A binder for H/ACA ribonucleoprotein complex subunit 2 faces a mixed surface, where helices and neighbouring loops set hydrocarbon side chains among polar and charged ones. Covering such a site displaces water, and any hydrogen bonds lost with that water must somehow be repaid. The binder here is a nanobody, varied in steps, and each variant is compared with the best design so far, called the parent sequence. Every structure and binding outcome described comes from computational prediction, not from measurement.

Target sequence: MTVTEKEINPKAYPLASDELTNTILGTVQQAHSYKQLRKGANEATKGLSRGIAELIVLAADAEPLEILLHLPLLCEDKNVPYVFVKSKVALGRSCGVTRPVIACCIISREGSALNPQIAELKNSIEAMLI

Starting nanobody: EVQLVESGGGVVQPGGSLRLSCAASGFLSEDDTLSWVRQAPGKGPEWVSSILMDGSVILYADSVKGRFTISRDNSKNTLYLQMNSLRPEDTALYYCARDDDDEDDPDSSGGFDHSSQGTLVTVSS

Folding the sequences together gives this model.
Amino acid sequence: MTVTEKEINPKAYPLASDELTNTILGTVQQAHSYKQLRKGANEATKGLSRGIAELIVLAADAEPLEILLHLPLLCEDKNVPYVFVKSKVALGRSCGVTRPVIACCIISREGSALNPQIAELKNSIEAMLI
Amino acid sequence: EVQLVESGGGVVQPGGSLRLSCAASGFLSEDDTLSWVRQAPGKGPEWVSSILMDGSVILYADSVKGRFTISRDNSKNTLYLQMNSLRPEDTALYYCARDDDDEDDPDSSGGFDHSSQGTLVTVSS
């Protein structure tokens, strides 16, 4: 990665470290396989409104980023963790598509084998804010 | 493909009111989230307000709460922004935007769909 560093919009807070990003993207990919992933800012908004969202992942390089900024407010209102990753292209790949994805939502499902992993990731994201 | 066209901008004095409209060509679903974003001359964009078209989510930036009201008329495929108690700092190009991040749509940009023009609001003092 020789020419990938761009200035990150300071409104993309909190931004995951590179190490946490790998864990986030891995969990997103598994949520997709378990059909516990909703792709898109619309789907994230709906998941939050309906009370089924467990975690929101946003891309810091969305242009303009401002189209996403209602989501942090809604997450805080609904008490749902959220986090930015650097690359919408990488997020898209983890969502199982070849196009960029600027936001996605991991949804709750009773009895899912993914639930312990989701809970650990939520704890890691919440710990970075302290 | 949905195209969005803003209108309703103009010049007003501080304390005045304007209503902006955003008309969509093509279909808008009740599941769509629409937003107003503004950009003052020489500044970066600023999110203003968002609505989920089924009416279940309405959000405002702190800078406009209590003064601006977002609404929709689904029968006319139109989004509105009622702006009251306008201030000079509200001067900006206003545009509406729709999330175009549909996992089943091969034409999706993976992000953001908005009009190309916007509508200019000038609050002179």
């Amino acid at each position: 990665m020789t020419v990938t560093e761009k200035e990150i919009n300071p409104k993309a807070y909190p931004l995951a470290s590179d190490e946490l990003t790998n864990t986030i993207l891995g969990t997103v990919q598994q949520a997709h396989s378990y059909k516990q992933l909703r792709k898109g800012a619309n789907e994230a908004t709906k998941g939050l409104s309906r009370g089924i969202a467990e975690l929101i992942v946003l891309a810091a390089d969305a242009e303009p980023l401002e189209i996403l900024l209602h989501l942090p407010l809604l997450c805080e209102d609904k008490n749902v963790p959220y986090v930015f990753v650097k690359s919408k292209v990488a997020l898209g790949r983890s969502c199982g598509v070849t196009r960029p994805v600027i936001a996605c939502c991991i949804i709750s499902r009773e009895g899912s084998a993914l639930n312990p992993q989701i809970a650990e990731l939520k704890n890691s994201i919440e710990a970075m804010l302290i | 493909e949905v195209q969005l066209v803003e209108s309703g901008g103009g010049v007003v004095q501080p304390g005045g009111s304007l209503r902006l409209s955003c008309a969509a060509s093509g279909f808008l679903s009740e599941d769509d989230t629409l937003s107003w974003v503004r950009q003052a001359p020489g500044k970066g964009p600023e999110w203003v307000s968002s609505i989920l078209m089924d009416g279940s989510v309405i959000l405002y930036a702190d800078s406009v709460k209590g003064r601006f009201t977002i609404s929709r008329d689904n029968s006319k495929n139109t989004l509105y922004l009622q702006m009251n108690s306008l201030r000079p700092e509200d001067t900006a190009l206003y545009y509406c935007a729709r999330d175009d991040d549909d996992e089943d749509d091969p034409d999706s940009s993976g992000g953001f769909d908005h009009s190309s023009q916007g509508t200019l609001v000038t609050v002179s003092s």

Residues are numbered sequentially along each chain, not by an antibody convention. In the starting model, the nanobody's three variable loops, CDR1, CDR2 and CDR3, all reach the target. Its framework also takes part, with W47 lying against target E66, H70 and L73.

The first step is D32->Q in CDR1, where the aspartate only grazes target N42. Judged against the starting sequence, the variant's predicted hold on the target is firmer, and it becomes the parent sequence. The glutamine also only grazes N42, while binder D99 stops packing against that residue, so the contacts do not explain the gain.

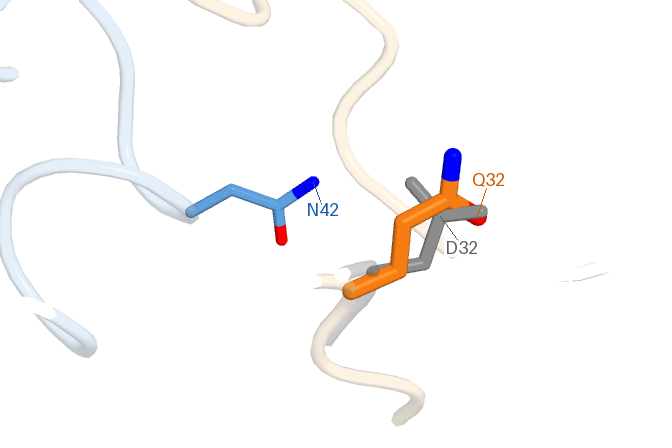
D32->Q beside target N42, with the old side chain in gray, the new one in orange and target residues in blue. Throughout, dashed lines are the polar contacts of just the one model drawn; only those that persist from model to model count as bonds in the text.

Step 2 combines T33->L with P106->D. Binder T33 makes a backbone hydrogen bond to target N42 and rests on target H70, while P106 in CDR3 brushes target R99. Under this pair, interaction is predicted to be disfavoured, and the parent sequence stays. The variant cannot be placed reliably on the target, and this step alone cannot say which substitution is responsible.

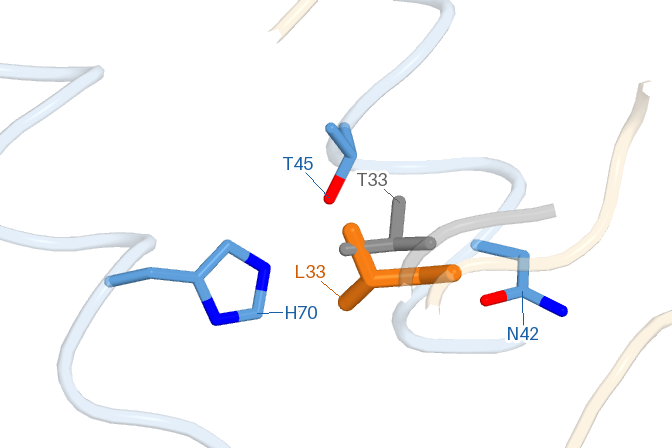
T33->L with target N42, T45 and H70.

Step 3 pairs Q32->G with S56->N. Binder Q32 lightly touches target N42, and S56 in CDR2 hydrogen-bonds to target S49. Modelled engagement wanes sharply, and neither substitution is kept. No dependable binding geometry emerges. Glycine could loosen CDR1, or asparagine could fit poorly in CDR2, but the two effects are confounded.

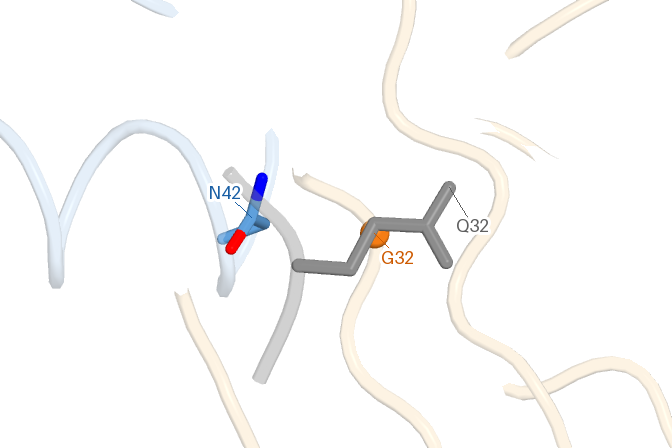
Q32->G beside target N42.

Step 4 makes R98->L at the base of CDR3, where the arginine has only marginal contact with target I67. Prediction places the variant far below the parent sequence, and it is set aside. The complex has no well-defined arrangement. So slight a contact hardly explains the loss, which suggests that the arginine may support the shape of the binder's own loop.

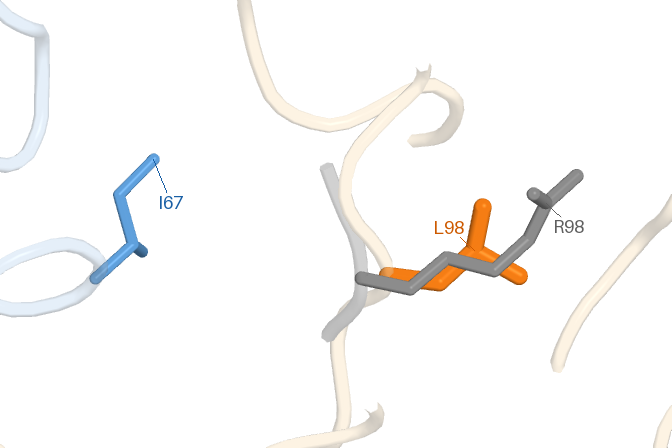
R98->L near target I67.

Step 5 takes S56->N alone, replacing the serine that hydrogen-bonds to target S49. The predicted hold is far looser than that of the parent sequence, so serine stays. Again the binder finds no reliable placement, perhaps because the longer amide cannot fit where a small hydroxyl does. This substitution is enough to account for step 3, leaving the effect of Q32->G unknown.

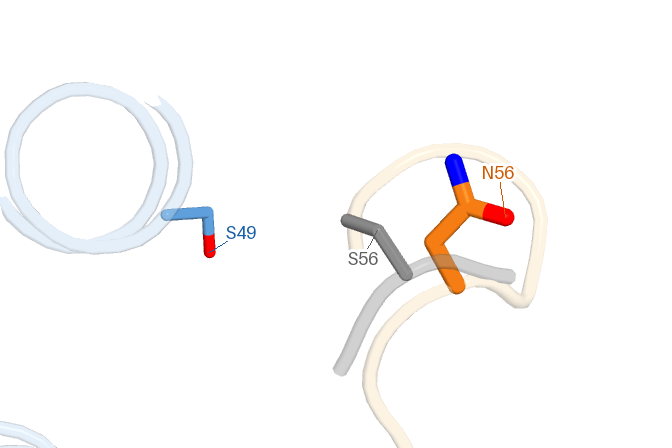
S56->N beside target S49.

Step 6 is S50->G, at the framework edge of CDR2, where the serine sits against target H70. Interaction is expected to be strongly disfavoured, and the substitution is dropped. The modelled complex is too uncertain to show new contacts. Removing the side chain plausibly leaves a gap beside the histidine or makes the binder's strand too flexible.

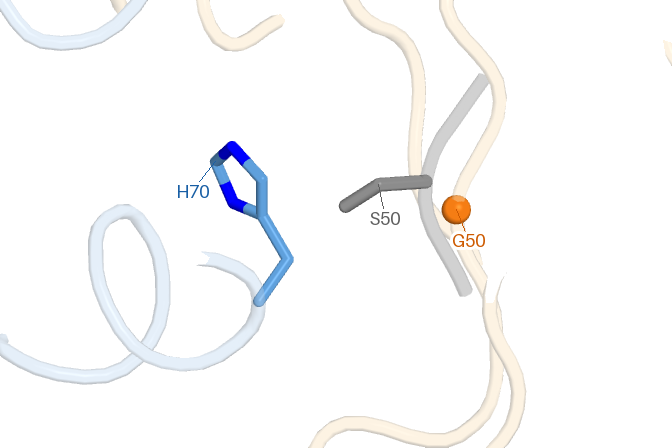
S50->G beside target H70.

Step 7, S50->H, puts a larger side chain at the same contact with target H70. Predicted engagement falls steeply, and the parent sequence is retained. No trustworthy arrangement results here either. An imidazole ring may crowd the target histidine, and together with the glycine result this suggests a space closely matched to serine.

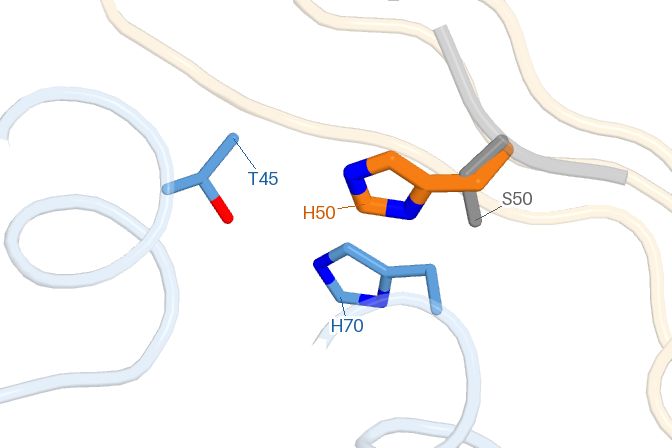
S50->H with target T45 and H70.

Step 8 isolates P106->D, changing the CDR3 proline that brushes target R99. The computed ranking puts it below the parent sequence, so proline remains. The aspartate only skims target V97 and R99, forming no salt bridge, and the loop may miss proline's rigidity. Since this substitution is unfavourable alone, the decline in step 2 cannot be assigned to T33->L.

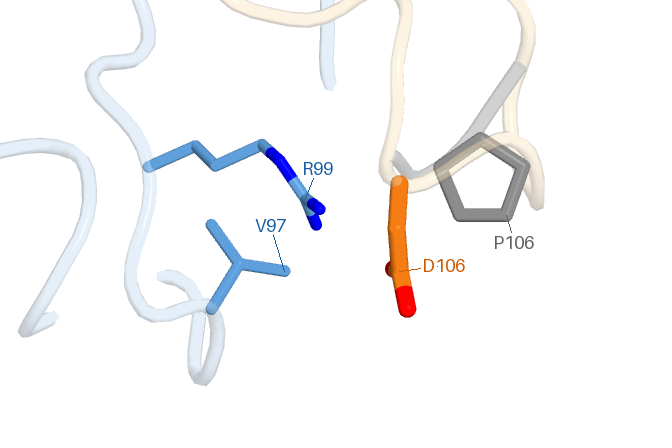
P106->D near target V97 and R99, with the old binder laid onto the new pose.

Step 9 is D99->L in CDR3. In the parent sequence, this aspartate hydrogen-bonds to the backbone of target A41 and lies against target A41 and I102. The variant's modelled hold is far firmer, and it becomes the parent sequence. Leucine nestles against target A41, N42 and I67. Elsewhere, binder V57 gains contact with target S49, and binder D31 loses a salt bridge to target K46. The likely explanation is that this largely nonpolar patch suits a hydrocarbon better than a carboxylate, whose hydrogen bond may not repay the cost of shedding water.

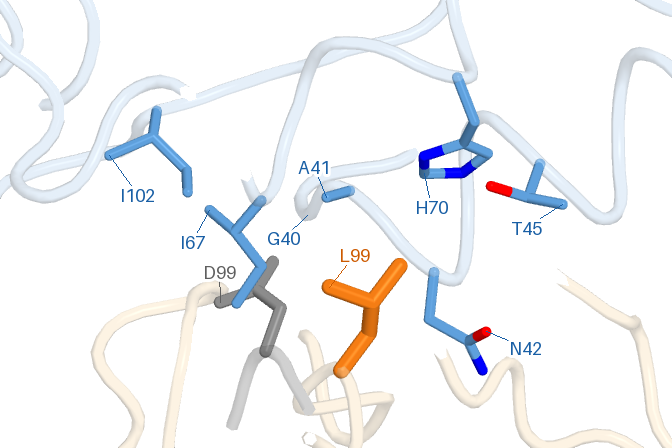
D99->L among target residues including A41, N42, I67 and I102.

Step 10 makes S50->D, replacing the serine that still rests on target H70. Interaction is predicted to be heavily disfavoured, and serine is kept. The aspartate both packs against H70 and hydrogen-bonds to it, so the contacts alone would suggest a gain. Confining a larger, charged group here probably costs more than the added bond returns.

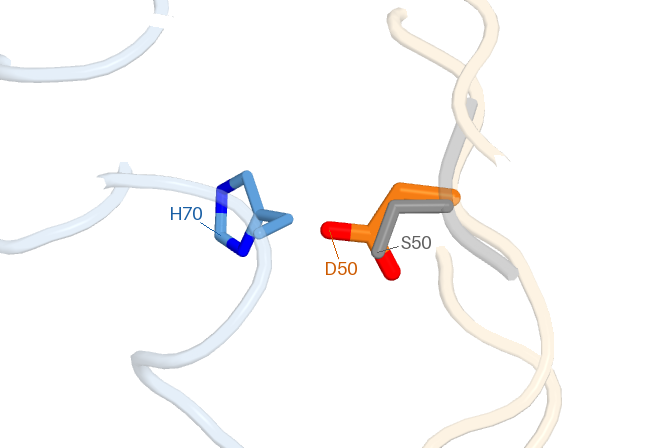
S50->D beside target H70.

Step 11 joins V57->T in CDR2 with D101->H in CDR3. The valine lies against target S49 and L74, and the aspartate against target N42. Computed engagement wanes, and the pair is not carried forward. Threonine keeps the L74 contact and hydrogen-bonds to S49, whereas histidine only grazes target N42, E43 and K46. Either added polarity beside a leucine or lost negative charge near a lysine could be responsible.

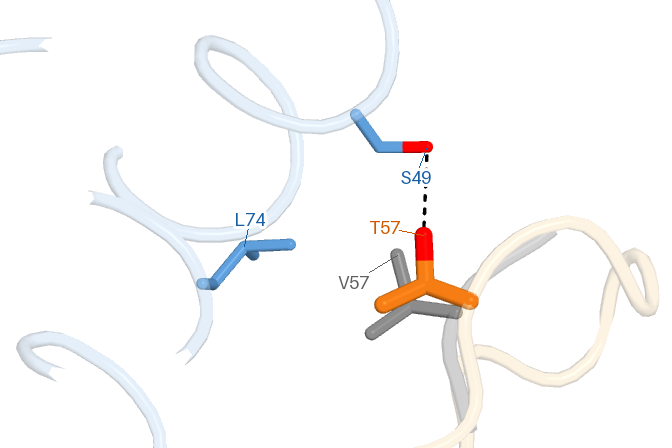
V57->T with target S49 and L74.

Step 12 is D105->P, at a CDR3 residue that makes a backbone hydrogen bond to target R99. Prediction places the variant about level with the parent sequence, which is left unchanged. Proline packs against the arginine in place of the hydrogen bond, apparently an even exchange.

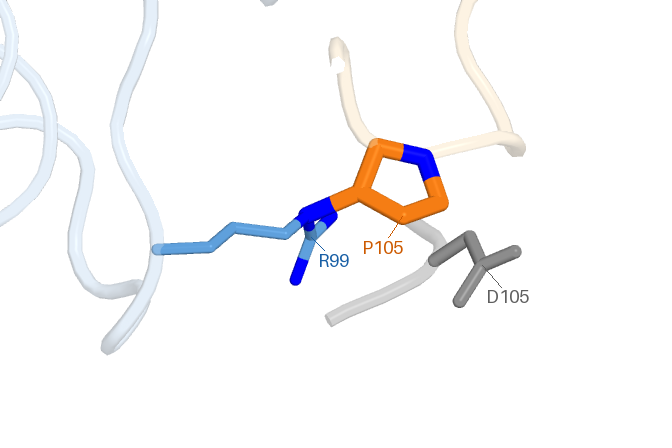
D105->P beside target R99, with the old binder laid onto the new pose.

Step 13 makes D100->L and G110->A, both in CDR3, where the old residues lightly touch target N42 and I102, respectively. The predicted hold is firmer, and both substitutions enter the parent sequence. Their own contacts remain just as slight, but binder D101 gains a hydrogen bond to target N42, and binder F112 now meets target E63. The pair may act indirectly by settling the loop, although neither substitution can be credited separately.

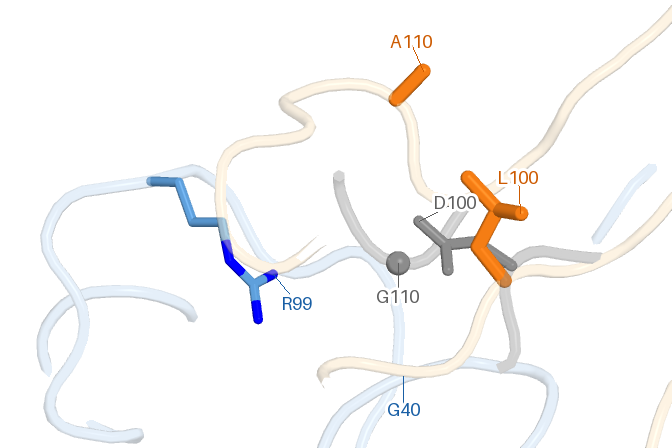
D100->L and G110->A with target G40 and R99.

Step 14 is L59->N, just beyond CDR2, where the leucine lies across target H70 and L74. Interaction is expected to be disfavoured, so leucine stays. Asparagine scarcely reaches target H70, L73 and L74. In CDR3, binder D102 gains contact with target K39, while binder D101 loses its packing against target N42 and E43. A polar amide is probably a poor cover for this leucine-rich face of the helix.

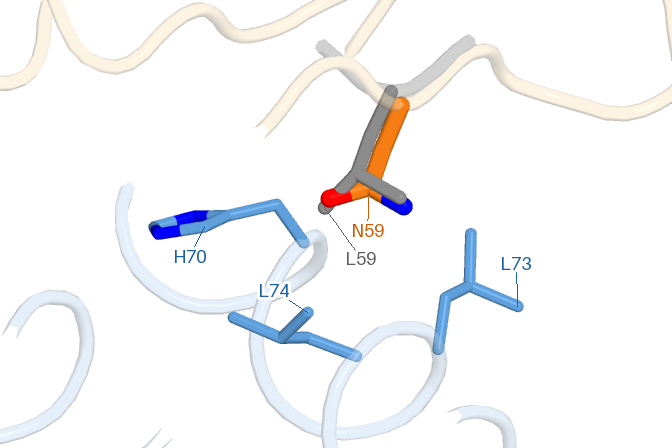
L59->N with target H70, L73 and L74.

Step 15 makes D31->Y in CDR1. The aspartate has a backbone hydrogen bond to target N42, rests against target K46 and forms a salt bridge with target R50. Modelled engagement weakens greatly, and the parent sequence stands. Tyrosine lies against target K46 and S49, and the binder shifts. Binder L52 and V57 gain contacts, but binder T33 loses its hydrogen bonds to target N42, and binder P45 parts from target E66. Replacing a charged anchor with a bulky ring seems to disturb the wider interface.

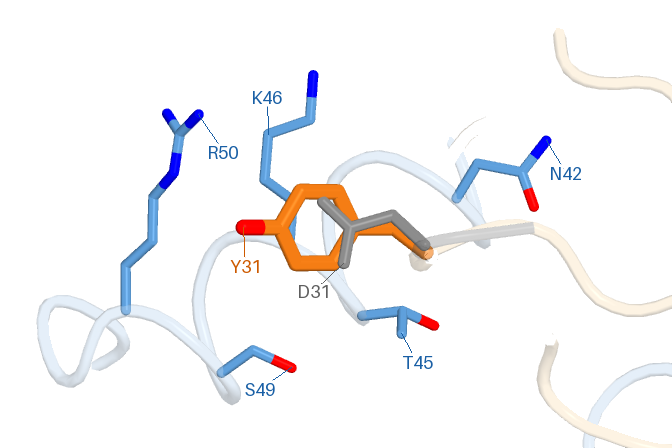
D31->Y with target N42, K46, S49 and R50, with the old binder laid onto the new pose.

Step 16 is D54->R in CDR2, where the aspartate also forms a salt bridge with target R50. The variant is predicted to rank far below the parent sequence and is discarded. The new arginine finds no stable partner. Although binder T33, L52 and M53 gain contacts, binder S56 loses its hydrogen bond to target S49, and binder V57 leaves target S49 and L74. Repulsion from target R50 probably pushes this part of the loop away.

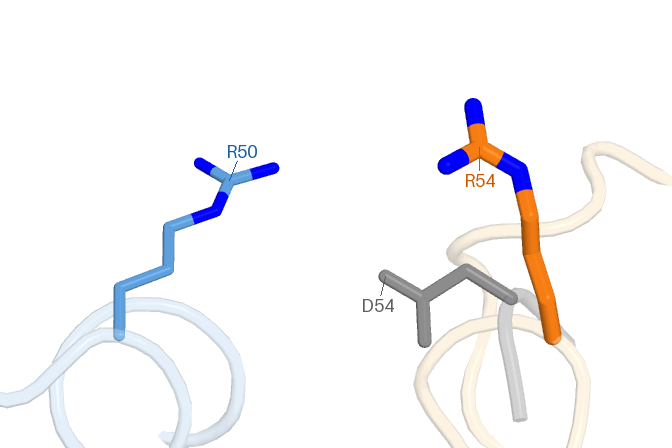
D54->R near target R50.

The best design overall is that of step 13, which carries D32->Q, D99->L, D100->L and G110->A. Its predicted binding ranks far above that of the starting nanobody, and its interface is modelled with confidence.

Final nanobody: EVQLVESGGGVVQPGGSLRLSCAASGFLSEDQTLSWVRQAPGKGPEWVSSILMDGSVILYADSVKGRFTISRDNSKNTLYLQMNSLRPEDTALYYCARLLDDEDDPDSSAGFDHSSQGTLVTVSS

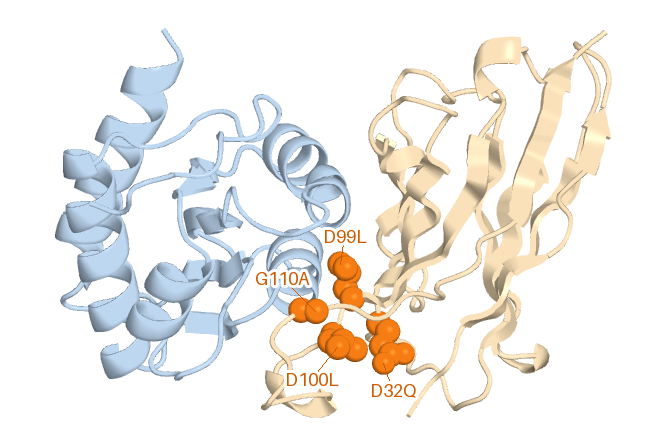
The final complex, with the target in pale blue, the binder in pale orange and the side chains that differ from the start as orange spheres.

For this target, the predictions favour matching the chemistry patch by patch. Nonpolar side chains suit binder position 99, against target A41 and I67, and position 59, against target H70 and L74. Binder W47, V57 and F112 extend that packing, although none is varied alone. Acidic side chains suit binder positions 31 and 54, which share target R50. In the final model, binder D101 also pairs with target K46, binder D102 pairs with target K39 and R99, and binder T33 hydrogen-bonds to target N42.

The predictions further favour small serines at binder positions 50 and 56. Where direct contact is limited, they prefer Q32, R98, P106 and the L100 and A110 pair in the binder. They disfavour positive charge facing target R50, polar groups on the nonpolar patches, and any of the tested replacements for the two serines, even one that adds a hydrogen bond.